Target, a glycosyl hydrolase from Streptomyces sp. SID486: MYLWMNHTGPDGRLNTHWLHKTWTSWRGSWGDSLGWIVTRPAAMARYKGRLWRVATGTDQRMYAATGTSKLYGTEVRPHWTNAGTINAWPSTHGPALAVHQDDLWVFHRDPKGALRFCRESQHWGALGLVSWQAPSKLMDEPSAASHDSKLYVMYRR

Starting design, an 88-residue minibinder: MVKIFLNKGFRLVEEANDPDDNFAERYEKGDDRVKLHVNKKTNEFKLTYSSPFHSHSFFAEGDDELDLDEFVKLAMEMIYELDEEEES

The predicted pose of the binder on its target:
Amino acid sequence: MYLWMNHTGPDGRLNTHWLHKTWTSWRGSWGDSLGWIVTRPAAMARYKGRLWRVATGTDQRMYAATGTSKLYGTEVRPHWTNAGTINAWPSTHGPALAVHQDDLWVFHRDPKGALRFCRESQHWGALGLVSWQAPSKLMDEPSAASHDSKLYVMYRR
Amino acid sequence: MVKIFLNKGFRLVEEANDPDDNFAERYEKGDDRVKLHVNKKTNEFKLTYSSPFHSHSFFAEGDDELDLDEFVKLAMEMIYELDEEEES
């Protein structure tokens, strides 16, 4: 079992740390090979054997990476590989990820505050709209999870 | 409800519960936000902490007996350690 963590400080650089339950301290370092700069939290999920990381860049595009989480020798290490952009719609907040019905769902906020989604099985092109509402000054990241064949999405209006 | 956040001055501002399975909670303290998502059936926990200057996201996966209180403790300890390092 591993606990995965992505952190960004004031400079916006994503850093990855990980912890096995048998360890006494976190492992990892500042900076990763992809050099992403973000201002909102990244999201993670385990999907079809790979760890996925999705974050919204400062250009309002969502970027994806996949990582190896398998044991390599005596150590499990993430190695992030660029997986491109998730969709063409602008995003203003950190995305949410959920694995549901053997698919990876991405939820995000657009610049007008609408909550939109897309799925890996549709090559990120099947954009949908969960809700349309006037922009709110208190908007923040959605969250999502799959449970008992239902997909739950929680968001601030 | 996670007492660690309340003890640190956060207020629970929203929750969604399914007594059998997932629940989600949101906490706020000033400009700081915590989102917690728990699925006890799959033993998956997610926590997002954000502030104007820092962003942390955590994902716990596995089949072990890591409980929610331990997950939150480990996440918050890491957050405080990283924030203290950056202040220096």

The site centred on the target strand running from Tyr2 to Thr8, which paired with the binder's fifth strand through backbone hydrogen bonds. The binder's second helix lay against target Leu3, Met5, His7, Trp26 and Trp30, while its sheet reached across target Pro41 to the region from Asp140 to Arg156. All structures and effects on binding were computed, with each outcome reflecting how a predictive model judged the interface, and nothing was measured. Each design introduced mutations into the baseline, the best binder up to that point.

L82F left computed binding about the same. In the binder's second helix, Leu82 had touched target Met5, His7 and Trp30. The larger ring kept these contacts and reached target His17, to no evident benefit, so leucine stayed.

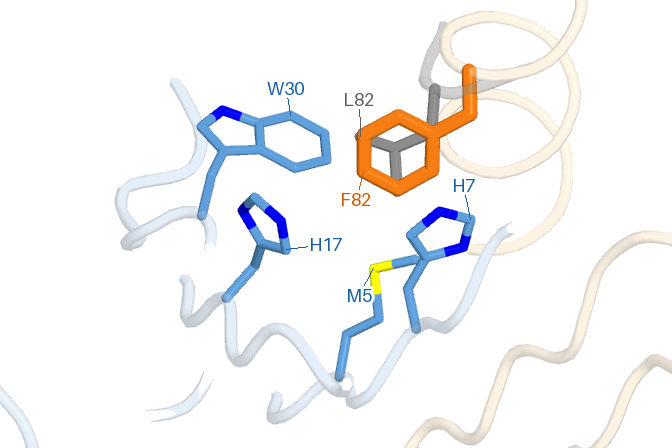
L82F beside target Met5, His7, His17 and Trp30, with the old side chain in gray, the new one in orange and target residues in blue. The close-ups each come from a single predicted structure, whose polar contacts are dashed; the discussion ignores those that don't recur across predictions.

F53H+F58K was predicted to bind worse and was dropped. Binder Phe53, in a loop, had only grazed target Thr8 to Pro10, whereas Phe58, on the pairing strand, had rested against target Met5 and Trp26. The mutant could not be placed reliably on the target. A charge in that nonpolar patch was a plausible cause, although neither mutation was tested alone.

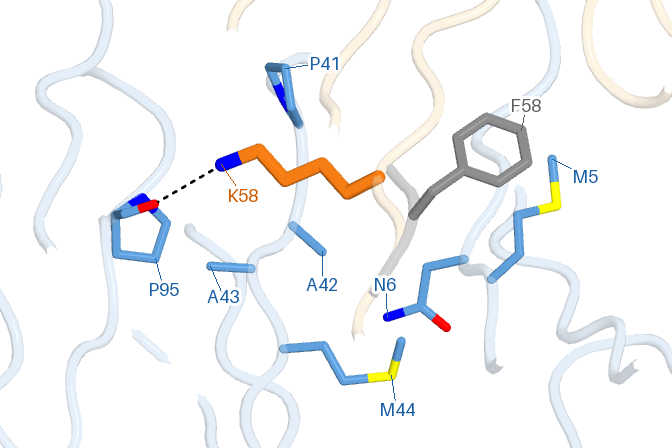
F58K with target Met5, Asn6, Pro41 to Met44 and Pro95.

A60L ranked level with the baseline and was not kept. Leucine turned a marginal contact on the pairing strand into packing against target Leu3, but binder Leu66 lost touch with target Met1.

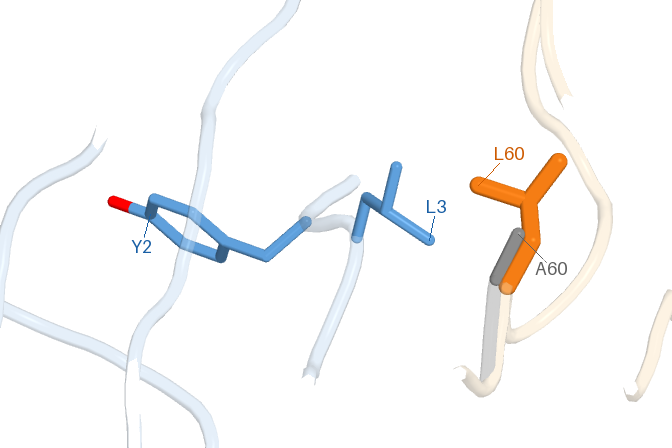
A60L next to target Tyr2 and Leu3.

With F59Y, computed binding went up, and this design became the baseline. On the pairing strand, tyrosine preserved the backbone hydrogen bond to target Trp4 and the contacts with Met44 and Leu51, but lost the packing against Trp4 and Ala45. Elsewhere, a salt bridge to target Asp140 passed from binder Lys35 to Arg33. These shifts did not clearly explain the gain, though later models showed Tyr59 hydrogen bonding to the backbone of target Arg46, suggesting a use for the added hydroxyl.

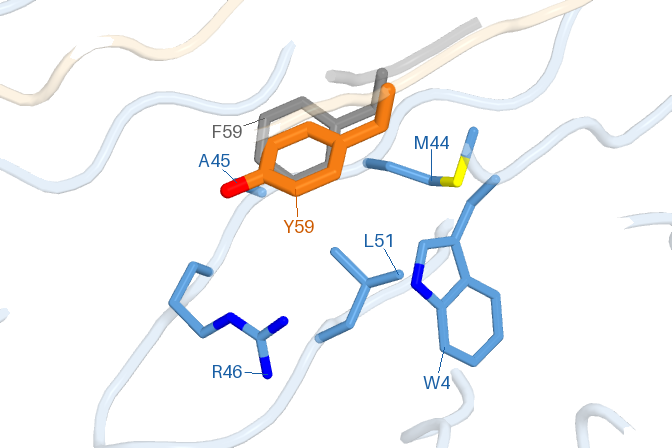
F59Y among target Trp4, Met44, Ala45, Arg46 and Leu51.

L82N made little difference to predicted binding and was set aside. The small polar asparagine gave up leucine's contacts with target Met5 and His7 and formed no lasting ones of its own, implying that this helix position contributed little here.

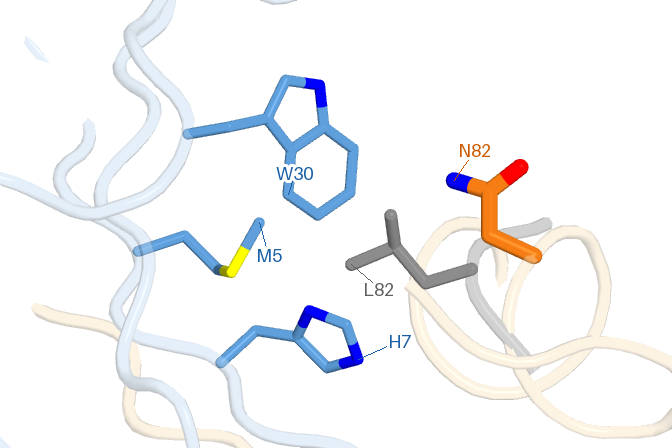
L82N near target Met5, His7 and Trp30.

R26V also ranked about the same and was not retained. From the binder's second strand, Arg26 had hydrogen bonded to target Ser143 and the backbone of Glu141 and Met154, while valine merely brushed target Arg156. Binder Lys35 gained bonds to target Asp140 and Glu141, which may have compensated.

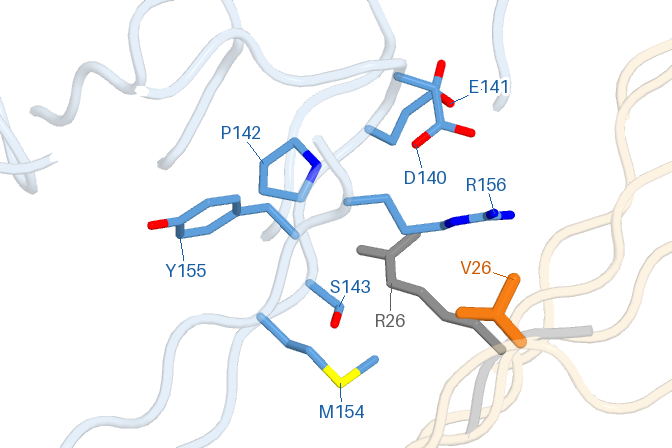
R26V with target Asp140 to Ser143 and Met154 to Arg156.

S57Q+E61D ranked far lower and was discarded. Gln57 kept serine's hydrogen bonds to target Asn6 and Ala42, adding a bond to the Ala43 backbone and packing against Ala42. In the following loop, Asp61 held the salt bridge to target Arg46 but lost contact with Met1. Binder Ser50, Ser55 and Ala60 lost contact with target Pro41, Arg40 and Leu3, respectively. The longer glutamine may have crowded the strand pairing, but the two mutations were not separated.

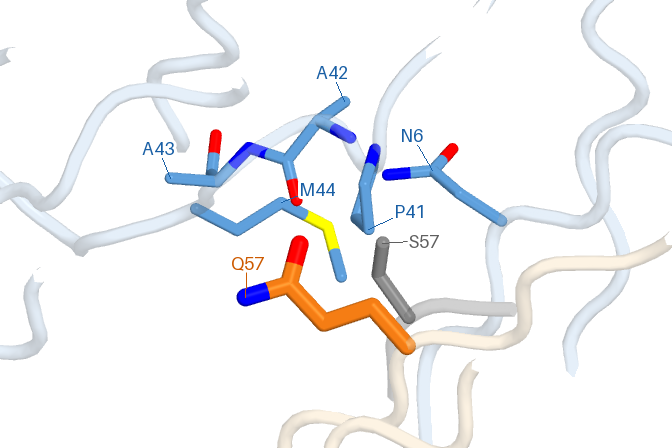
S57Q against target Asn6 and Pro41 to Met44.

Computed binding was essentially unchanged by E85D, which was not kept. Near the end of the second helix, binder Glu85 had only skimmed target Trp30, so the shorter aspartate, which made no persistent contact, had little to lose.

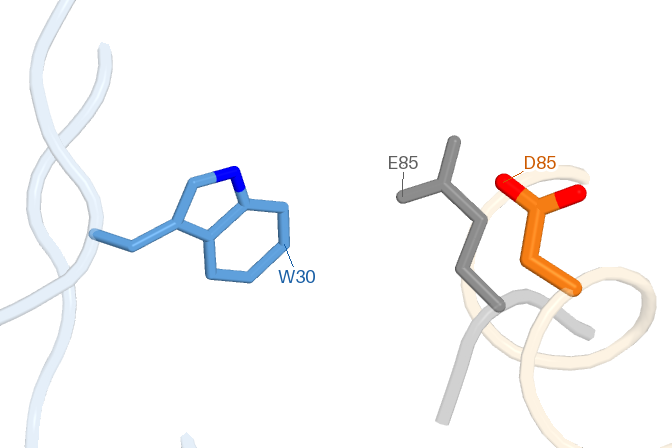
E85D near target Trp30.

E86D likewise neither raised nor lowered the ranking appreciably, and glutamate stayed. It had lain at the fringe of the target's Thr8 to Pro10 segment, and aspartate kept only a faint contact with Pro10.

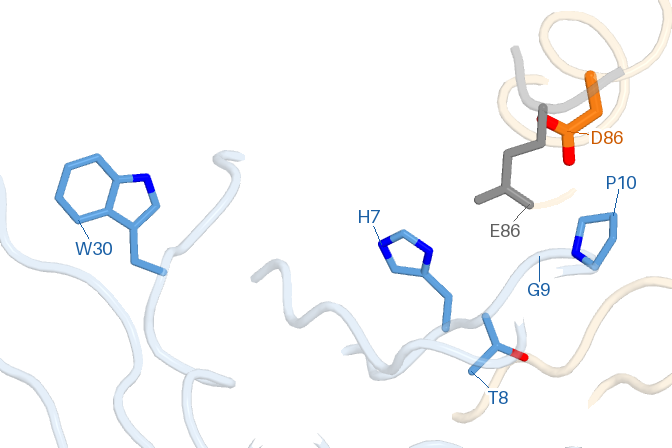
E86D with target His7 to Pro10 and Trp30.

H56F was predicted to bind better and was carried forward. On the pairing strand, His56 had touched target His7 in the baseline, whereas phenylalanine covered both His7 and Met5. Binder His54 also gained a hydrogen bond to target His7. The less polar ring probably suited the methionine surface better.

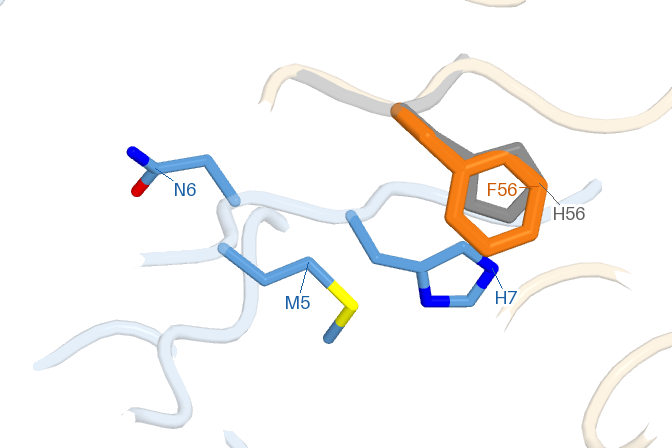
H56F alongside target Met5, Asn6 and His7.

S50I+M78R ranked higher and became the new baseline. In the binder's fourth strand, Ile50 met target Pro41 as serine had, but offered a larger nonpolar surface. In the second helix, Arg78 kept methionine's contacts with target Met5 and Trp26 and replaced packing against His17 with a hydrogen bond. Arginine can provide both, having an aliphatic stem and a polar tip. Either mutation, or both, could have produced the gain.

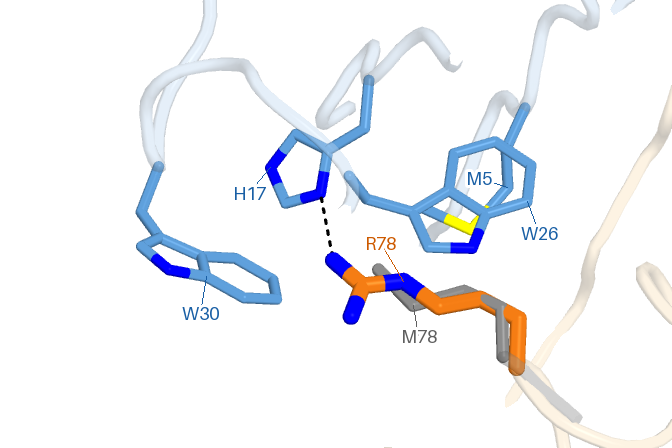
M78R among target Met5, His17, Trp26 and Trp30.

F53R brought no real change in computed binding and was not adopted. Both side chains leaned on target Pro10, suggesting that this binder loop position did not need an aromatic ring.

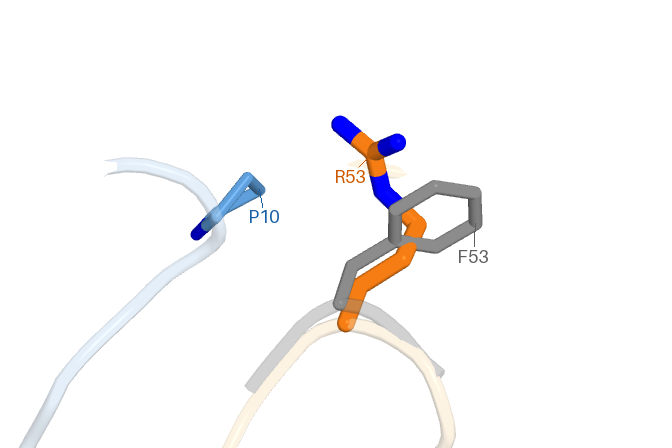
F53R beside target Pro10.

E14Q was predicted to bind about as well as the baseline, which stood. In the binder's first strand, glutamine kept the contact with target Arg156 and added a hydrogen bond to the Tyr155 backbone. The negative charge appeared dispensable, or was offset by the new bond.

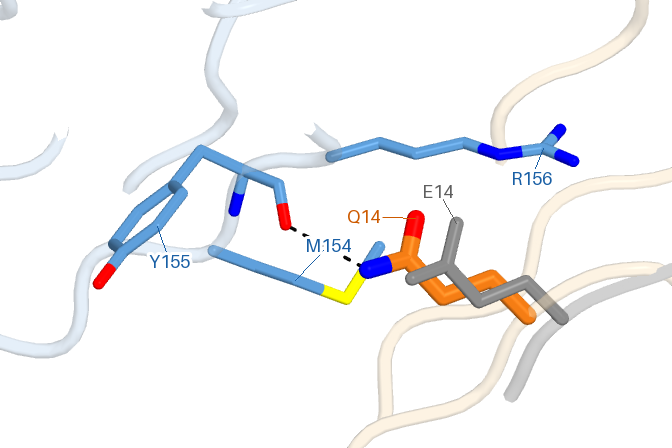
E14Q with target Met154, Tyr155 and Arg156.

Computed binding went down with E14K+L82S, and the pair was dropped. Lys14 exchanged contact with target Arg156 for packing against Met154 and a bond to the Tyr155 backbone. Ser82 lost leucine's contacts with target Met5, His7 and Trp30, and binder Asp21 lost its hydrogen bond to target His147. Because asparagine had been tolerated at position 82, a positive charge near target Arg156 was a reasonable suspect, but that tolerance was seen in an earlier baseline and neither mutation was isolated.

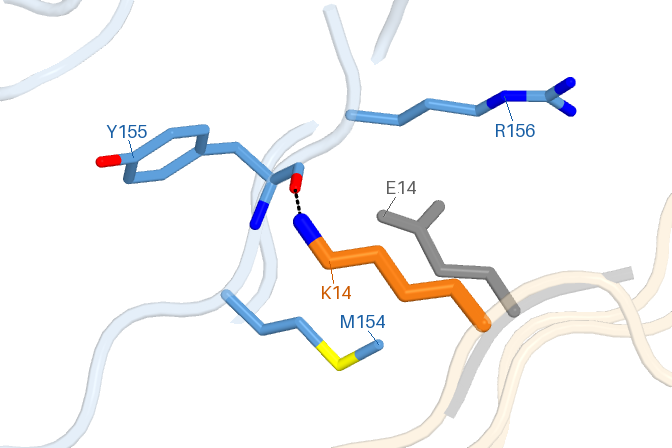
E14K with target Met154, Tyr155 and Arg156.

Y59R ranked lower, so tyrosine stayed. Arginine maintained the backbone pairing with target Trp4 and the contact with Met44, but lost Ala45, Leu51 and the hydrogen bond to the Arg46 backbone. A flexible, charged chain probably filled this largely nonpolar site less well than a ring.

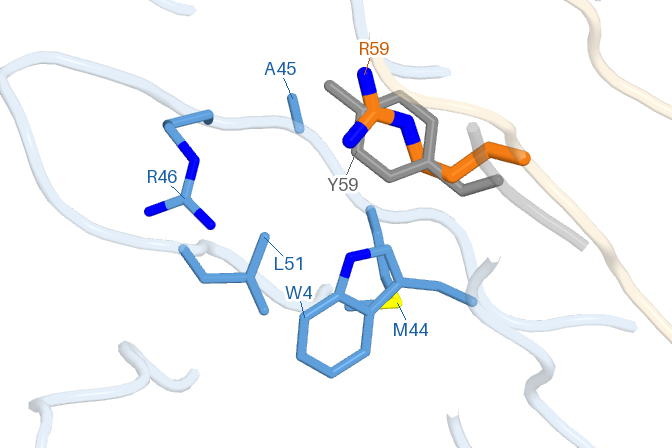
Y59R among target Trp4, Met44, Ala45, Arg46 and Leu51.

The best design overall carried S50I+H56F+F59Y+M78R. It ranked far higher than the starting design, and its interface was predicted with confidence.

Final sequence: MVKIFLNKGFRLVEEANDPDDNFAERYEKGDDRVKLHVNKKTNEFKLTYISPFHSFSFYAEGDDELDLDEFVKLAMERIYELDEEEES

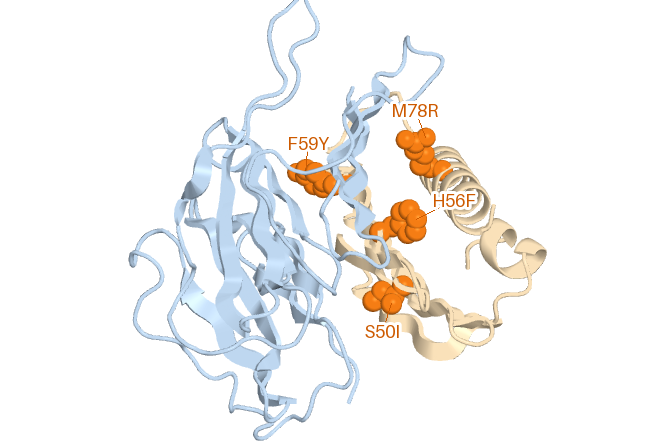
The whole final complex, with the target in pale blue, the binder in pale orange and side chains that differ from the start as orange spheres.

Overall, the predictions favored a binder strand paired through positions 55, 57 and 59 with target Thr8, Asn6 and Trp4, and furnished with aromatic side chains. Tyrosine at 59, against target Met44, Ala45 and Leu51, and phenylalanine at 56, over target Met5 and His7, each raised computed binding on its own. Isoleucine at 50, on target Pro41, and arginine at 78, reaching target His17, were favored as a pair. The best design also retained Phe58 against target Met5 and Trp26, the small Ser57, and Glu61 bridging to target Arg46.

The predictions argued against arginine at 59 and, less directly because they came from double mutants, against lysine at 58, glutamine at 57 with aspartate at 61, and lysine at 14 with serine at 82. Binder positions 14, 26, 53, 60, 82, 85 and 86 tolerated the single mutations tried, but none of these improved predicted binding.